Designing a minibinder against a putative iron-only hydrogenase system regulator

The target is a putative iron-only hydrogenase system regulator from the Terrabacteria group.

Target sequence: MQSRVAVIGIIVEDPASVEALNELLHEFADIIIGRMGIPYHRRDISVISIAVDAPQDRTSALTGRIGALDGVSCRTAFSNLFFDAE

Starting binder sequence: GKYILRATLDDGSKLKVTLAREGDEIVMISDIYDADNLDEPSTTGPMELTGFPPNALENPKYLEILVEIAKAHIKVMSELLGGLEVVELKEEFV

Co-folded model of the target and the binder:
């Protein structure tokens, strides 16, 4: 199965969900190759950008669980590069 | 050396993404310039990117992967900033 590098941008509008989001990201830490926070003061929201390297099914499971959190949404962009399991 | 990507979005906002080496790690730094205030960016990062050797920016195969991560980041940010489109993208190795 091929893995694919992707970036997931996460918007947190409800700070009550931050702890659940962090626990979820910890659960998927094995696929996360980078993470940064972006305070977007213009709209009083936080954006989190994470880079992952994973099979699409695993990335989709993560994005689906992020999207299920109250007041949390995300967008995903995939790279055009595919990697075999090495 | 640094690799810099500069994107212009269709509302006039700009994104600058810098790929650089800090110690033994490759980092990505992102600057957001709102169209209303191009002089003062919102800077975030560094994002430490794991799985890359310290000389990755000088290796064409690793550089290609890193640039694709940076482009994916730009795409995500353009969508989050209001569904904006990238209308110009410039790249340079400094």
């Amino acid at each position: 199965m091929q893995s694919r590098v992707a970036v997931i941008g996460i918007i947190v509008e409800d700070p009550a969900s931050v702890e659940a989001l962090n626990e979820l990201l910890h659960e998927f830490a094995d696929i996360i190759i980078g993470r940064m926070g972006i305070p977007y003061h213009r709209r009083d929201i936080s954006v989190i950008s994470i880079a992952v390297d994973a099979p699409q099914d695993r990335t989709s499971a993560l994005t689906g669980r992020i999207g299920a959190l109250d007041g949390v949404s995300c967008r995903t962009a995939f790279s055009n590069l595919f990697f075999d399991a090495e | 050396g640094k690799y810099i990507l500069r994107a212009t979005l269709d509302d006039g906002s700009k994104l600058k993404v810098t790929l650089a080496r800090e110690g033994d790690e490759i980092v990505m730094i992102s600057d957001i310039y709102d169209a209303d205030n191009l002089d003062e960016p919102s800077t975030t990062g560094p994002m430490e990117l794991t799985g890359f050797p310290p000389n990755a920016l000088e290796n064409p195969k690793y550089l290609e992967i890193l640039v694709e991560i940076a482009k994916a980041h730009i795409k995500v940010m353009s969508e989050l900033l209001g569904g904006l489109e990238v209308v110009e993208l410039k790249e340079e190795f400094v």

Every structure here is predicted, and every verdict on binding is computed from those structures rather than measured.

Trial 1 makes the substitutions D34E, E64A, A72G and L80K in the starting binder, our first parent sequence. Binder Asp34 forms a salt bridge with target Arg42, Glu64 touches target Leu81, Ala72 meets target Val7 and Ala77, and Leu80 covers target Gly9, Ile11 and Arg75. The variant is predicted to bind less tightly, so it is dropped. Glu34 keeps the salt bridge, but Ala64 and Gly72 hardly reach their partners, and Lys80 loses target Gly9. Thinner packing along the binder's helix is a plausible cause.

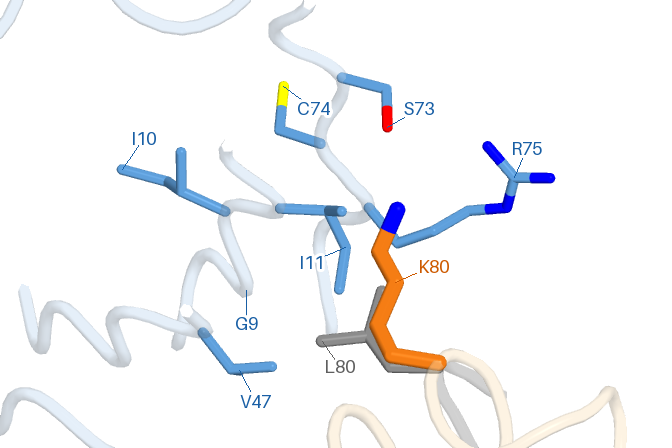
L80K near target Gly9, Ile11 and Arg75, with the old side chain gray, the new one orange and target residues blue. Each close-up shows one of several predicted models, with close polar atoms joined by dashes; the text goes by what most predictions agree on, which may be fewer bonds.

Trial 2 combines D34W, H73L and L80Y. Binder His73, on the same helix as Leu80, touches target Val7 and Met36 and hydrogen bonds to target Ser49. Here the prediction is weaker binding, and the parent sequence stays. Tyr80 adds hydrogen bonds to the target backbone, but Trp34 gives up the salt bridge and Leu73 the bond to target Ser49. Those polar losses may outweigh the gain.

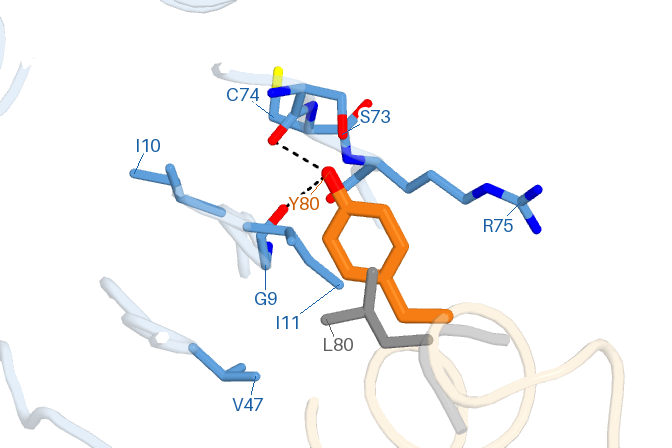
L80Y beside target Gly9, Ile11, Ser73, Cys74 and Arg75.

Trial 3 pairs E48P with E68M. Binder Glu48 only grazes target Ile33 and Gly34, while Glu68 touches target Ser79 and Leu81 and bonds to the backbone of target Asn80. With both installed, the design is expected to be an inferior binder and is set aside. Met68 cannot make that hydrogen bond, and binder Thr50 loses one to target Ile33, perhaps because proline strains the nearby strand.

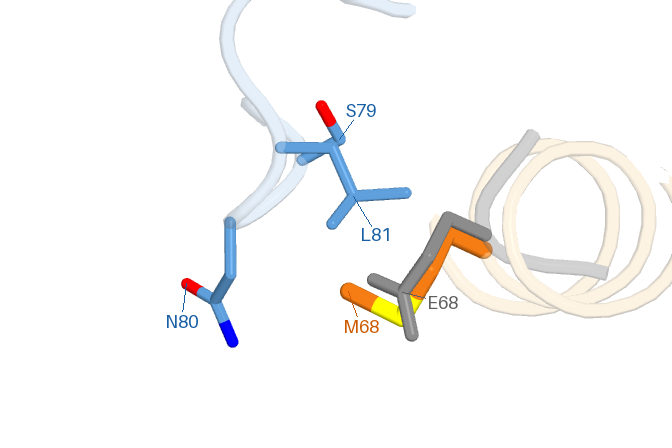
E68M beside target Ser79, Asn80 and Leu81.

Trial 4 makes L81Y alone, in a binder loop where leucine rests against target Tyr40. The variant should, by prediction, bind less tightly, so leucine stays. Tyr81 finds no lasting contact, which suggests that the larger ring fits this spot poorly.

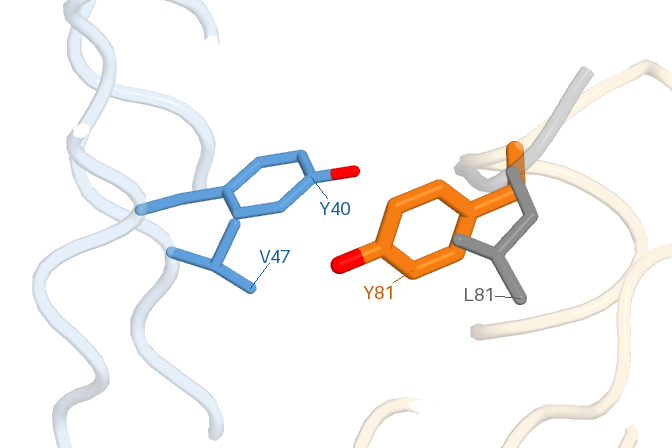
L81Y near target Tyr40 and Val47.

Trial 5 tests E48T, at the binder strand position that skims target Ile33 and Gly34. The computed verdict is about the same binding, and the parent sequence is unchanged. Threonine makes equally faint contact, so this side chain probably contributes little.

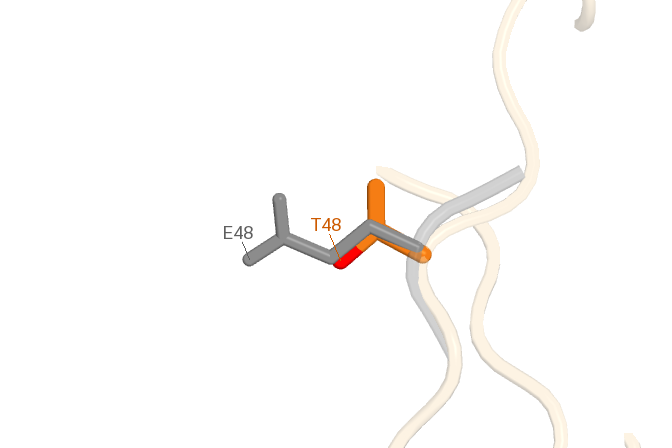
E48T, with no target residue close enough to be drawn.

Trial 6 introduces I69W and H73I in the helix, where binder Ile69 touches target Val5 and His73 bonds to target Ser49. With these installed, predicted binding is far worse, and both are discarded. The binder cannot be placed reliably on the target, so there are no contacts to interpret. Crowding by tryptophan and loss of histidine's hydrogen bond are only possibilities.

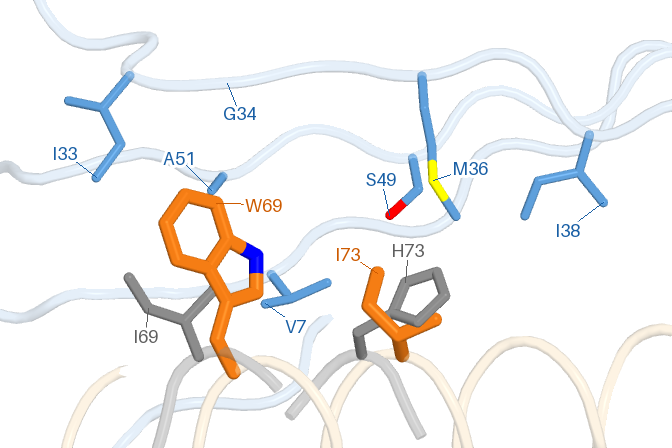
I69W and H73I with target Val7, Met36, Ser49 and Ala51.

Trial 7 makes T43S and A72L. Binder Thr43 has no stable partner, and Ala72 sits against target Val7 and Ala77. The variant is expected to bind more tightly and becomes the parent sequence. Ser43 merely brushes target Pro39, whereas Leu72 keeps alanine's partners and adds target Ala6, Phe78 and Ser79. Fuller hydrophobic coverage of these strands is the likely reason, though neither substitution is tested alone.

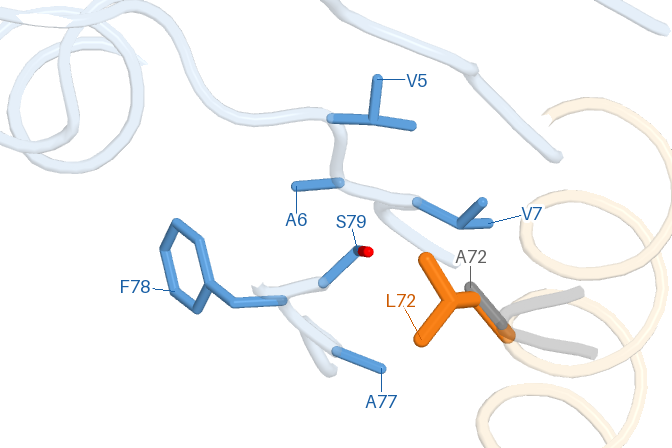
A72L among target Ala6, Val7, Ala77, Phe78 and Ser79.

Trial 8 tests E79D, shortening a binder helix residue that scarcely reaches target Arg75. Binding comes out about the same in the prediction, and Glu79 stays. Aspartate preserves both the charge and the marginal contact, which may be why little changes.

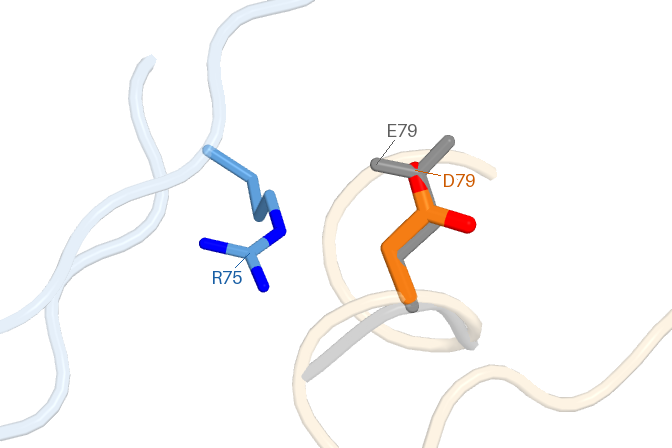
E79D beside target Arg75.

Trial 9 makes M47Y, on a binder strand where methionine lies across target Gly34, Arg35, Met36 and Ser49. With tyrosine installed, the design is modelled as a poorer binder and is not kept. Tyr47 bonds to the backbone of target Gly37 but loses target Gly34 and Ser49. A flexible chain may follow this surface better than a rigid ring.

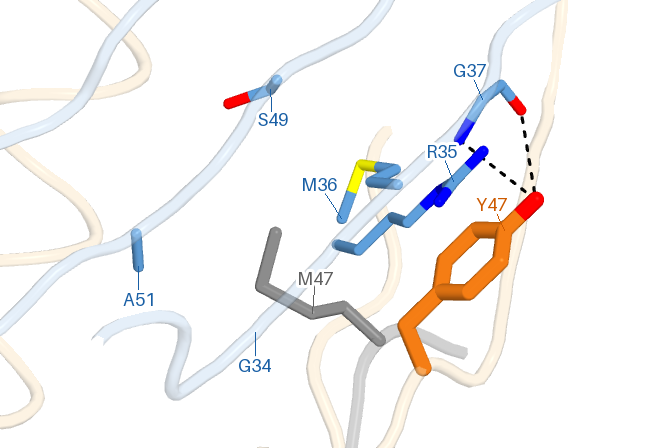
M47Y near target Gly34, Arg35, Met36, Gly37 and Ser49.

Trial 10 combines S30F, M47K and L49I. Binder Ser30 and Met47 both touch target Met36, while Leu49 lightly meets target Ile33, Gly34 and Ala51. The variant is predicted to bind far less tightly and is dropped. Phe30 and Lys47 still reach target Met36, but binder Thr44 loses its packing against target Met36 and Ile38. Added bulk, or a charge in a largely nonpolar patch, could be responsible.

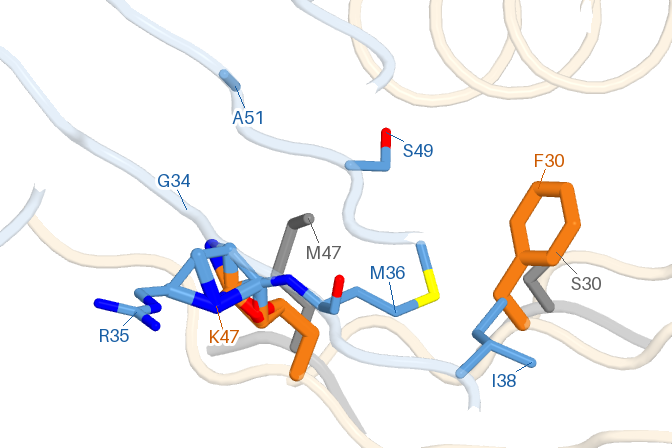
M47K and S30F around target Gly34, Arg35, Met36 and Ile38.

Trial 11 makes L49F, T50K and I65T. Binder Leu49 makes only light contact, its loop neighbor Thr50 hydrogen bonds to the backbone of target Ile33, and Ile65 touches target Phe83. Here the prediction is better binding, and all three are carried forward. Lys50 keeps the backbone pairing and also lies against target Ile33, while Phe49 stays peripheral and Thr65 retains target Phe83. Binder Met47 now reaches target Ala51. A better seated loop may explain the gain, but the credit cannot be divided.

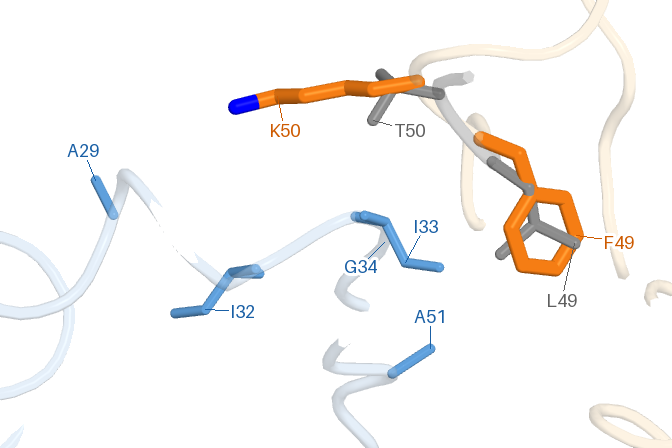
T50K and L49F near target Ala29, Ile32, Ile33 and Ala51.

Trial 12 tests G45A, at a binder strand glycine that only grazes target Gly37. With alanine installed, the design is expected to be a superior binder and becomes the parent sequence. Ala45 nestles against target Met36 and Ile38, and binder Ser43 gains a hydrogen bond to the backbone of target Pro39. The methyl group probably fills a small hydrophobic gap and may also steady the strand.

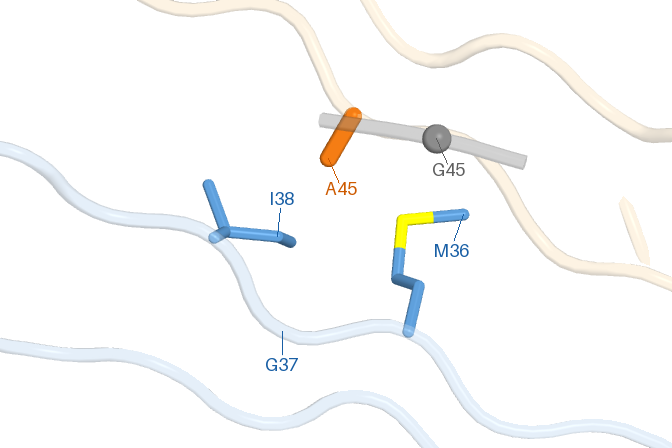
G45A beside target Met36, Gly37 and Ile38.

Trial 13 pairs A45G with L81F. Binder Ala45 meets target Met36 and Ile38, and binder Leu81 touches target Tyr40 and makes a backbone hydrogen bond to target Arg43. The variant should bind far less tightly, as modelled, and is discarded. The methyl packing disappears, along with the bonds to target Pro39 and Arg43, although Phe81 still touches target Tyr40. Undoing the previous gain likely explains at least part of the drop.

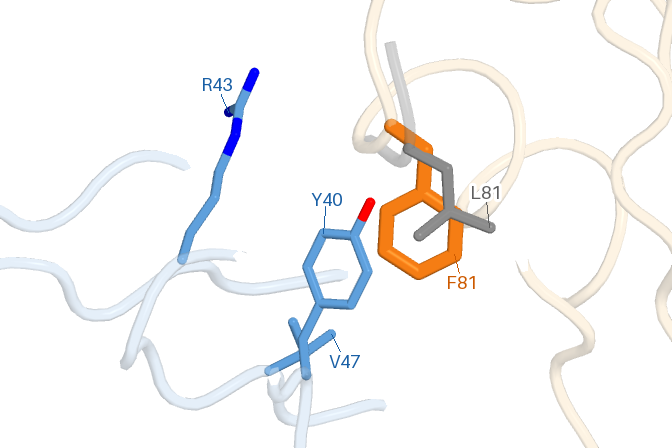
L81F near target Tyr40, Arg43 and Val47.

Trial 14 makes T65I, L72Q and L81F. Binder Thr65 touches target Phe83, Leu72 spans target Val5 to Val7 and Ala77 to Ser79, and Leu81 meets target Tyr40. The computed result is far worse binding, so none is kept. Ile65 adds target Leu81, but Gln72 loses target Val5 and Ala6, and Phe81 again lacks the bond to target Arg43. Both the polar amide on a hydrophobic surface and the ring in the loop are suspects.

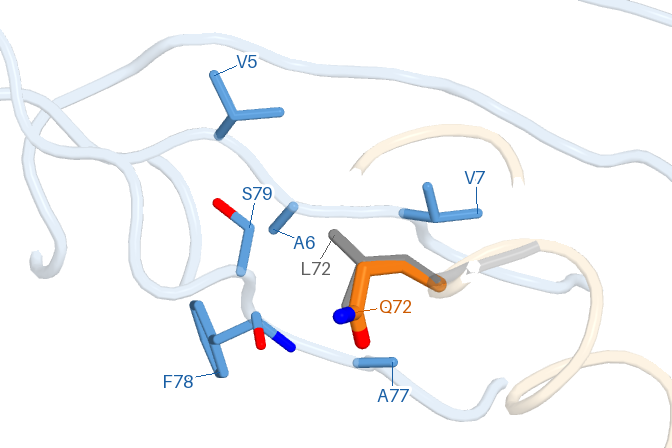
L72Q among target Val5, Ala6, Val7, Ala77 and Phe78.

Trial 15 combines D34L and L81Y, changing the binder loop residues that engage target Arg42 and Tyr40. With these installed, the design is predicted to be a far inferior binder and is dropped. Leu34 trades the salt bridge for contact with target Tyr40, while Tyr81 shifts to target Val47. L81Y was unfavorable alone in an earlier parent sequence, and losing the charge pair probably adds to the cost.

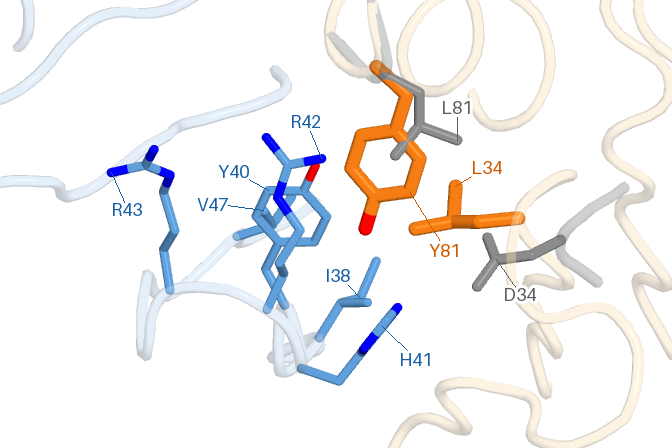
L81Y and D34L around target Tyr40, Arg42, Arg43 and Val47.

Trial 16 makes T65Y, K75Y and M77D along the helix. Binder Thr65 touches target Phe83, Lys75 target Ala77, and Met77 target Ile38 and Val47. The variant is expected to bind less tightly, and the parent sequence stands. Tyr65 gains contacts, including a hydrogen bond to target Asp53, but Tyr75 has no steady partner. Asp77 exchanges its packing for a bond to target Tyr40, and binder His73 loses its bond to target Ser49. Placing a carboxylate near hydrophobic residues may cost more than the new bonds repay.

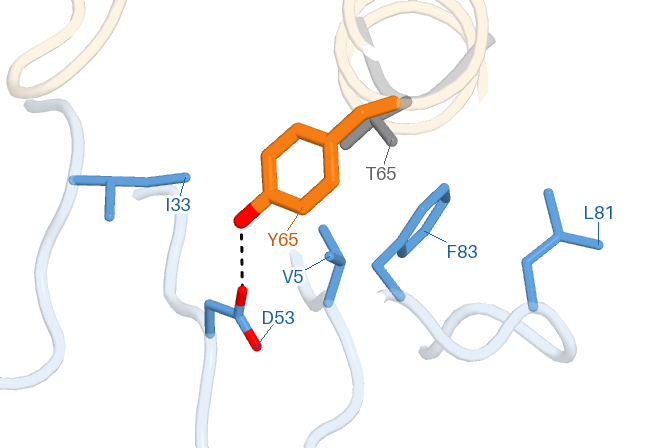
T65Y near target Val5, Ile33, Asp53 and Phe83.

Trial 17 introduces L15R, P46V, E68T and L80M. Binder Leu15 has no stable target contact, Pro46 skims target Arg35 and Met36, Glu68 bonds to target Ser79, and Leu80 covers target Gly9, Ile11 and Arg75. The prediction this time is better binding, and all four enter the parent sequence. Arg15 and Val46 add no contacts, and Thr68 touches only target Leu81. Met80 extends to target Ile10 and Cys74, while binder Met77 gains target Gly9 and Ser49. This broader packing is a plausible cause, though it is not isolated.

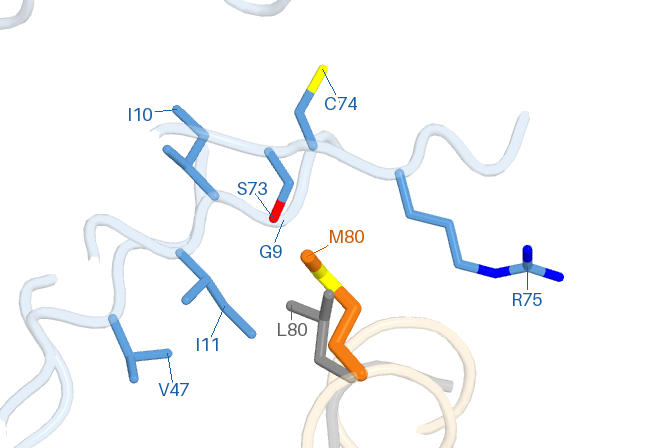
L80M against target Gly9, Ile10, Ile11, Cys74 and Arg75.

Trial 18 makes M47A, E48L and V76A. Binder Met47 now spans target Gly34 to Met36, Ile50 and Ala51, Glu48 remains marginal, and Val76 touches target Arg75 and Ala77. With these installed, modelled binding is far weaker, and the variant is discarded. Ala47 retains only target Met36, and Ala76 and Leu48 make just glancing contact. The two truncations probably leave gaps in the interface.

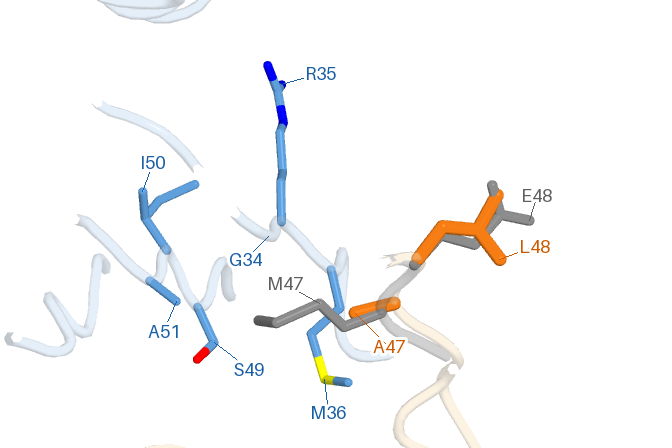
M47A and E48L near target Gly34, Arg35, Met36, Ile50 and Ala51.

Trial 19 pairs E48T with T68E. Binder Glu48 grazes target Ile33 and Gly34, and Thr68 touches target Leu81. The variant is predicted to bind about as well as the parent sequence, which is retained. Thr48 stays marginal, and Glu68 regains contact with target Ser79. Since E48T alone was neutral earlier, threonine at position 68 probably did not drive the gain in trial 17.

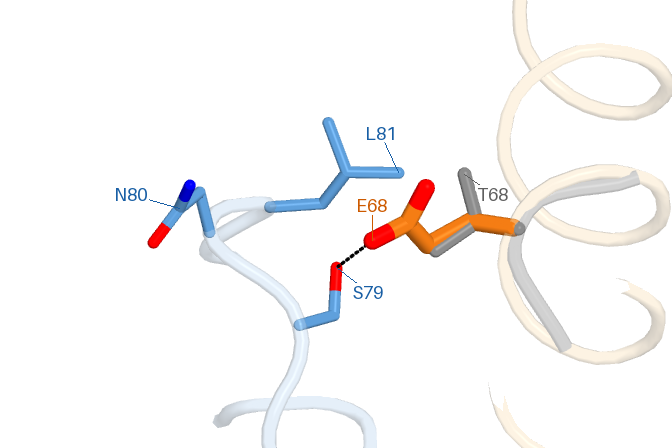
T68E beside target Ser79, Asn80 and Leu81.

The best design overall comes from trial 17 and carries L15R, T43S, G45A, P46V, L49F, T50K, I65T, E68T, A72L and L80M. It is predicted to bind far better than the starting binder, with a confidently modelled interface.

Final binder sequence: GKYILRATLDDGSKRKVTLAREGDEIVMISDIYDADNLDEPSSTAVMEFKGFPPNALENPKYLETLVTIAKLHIKVMSEMLGGLEVVELKEEFV

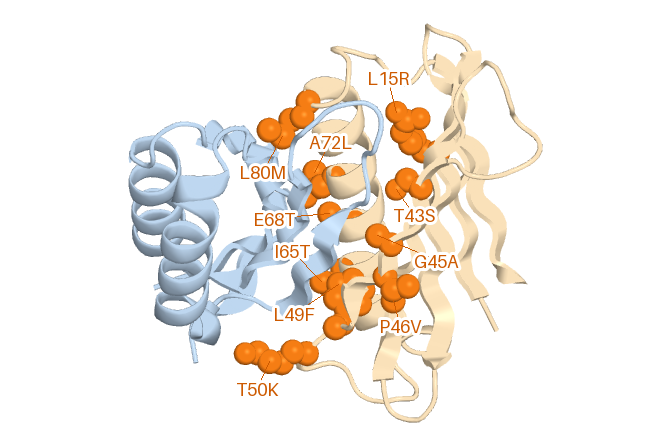
The final complex, with the target pale blue, the binder pale orange and side chains that differ from the start as orange spheres.

The predictions favor a binder that covers the target's strands with well fitted, nonaromatic hydrophobic side chains. On the binder's helix, that means Leu72 over target Val7 and Ala77, Met77 and Met80 around target Gly9, and Ile69 and Val76 alongside. On the binder's strand, it means a small Ala45 against target Met36 and Ile38, and a long, flexible Met47. In the loop after the helix, leucine suits position 81, beside target Tyr40. Single substitutions support the choices at 45, 47 and 81, while the others are inferred from contacts and combined changes.

The favored designs also keep a few polar anchors: binder Asp34 with target Arg42, His73 with target Ser49, and the backbone of residue 50 with target Ile33. Binder positions 48, 68 and 79 tolerate the polar exchanges tried. The predictions argue against aromatic rings at 47 or 81, and disfavor variants that shrink 45, 47, 72 or 76, put charged or polar groups at 47, 72 or 77, or trade a polar anchor for a hydrophobic side chain.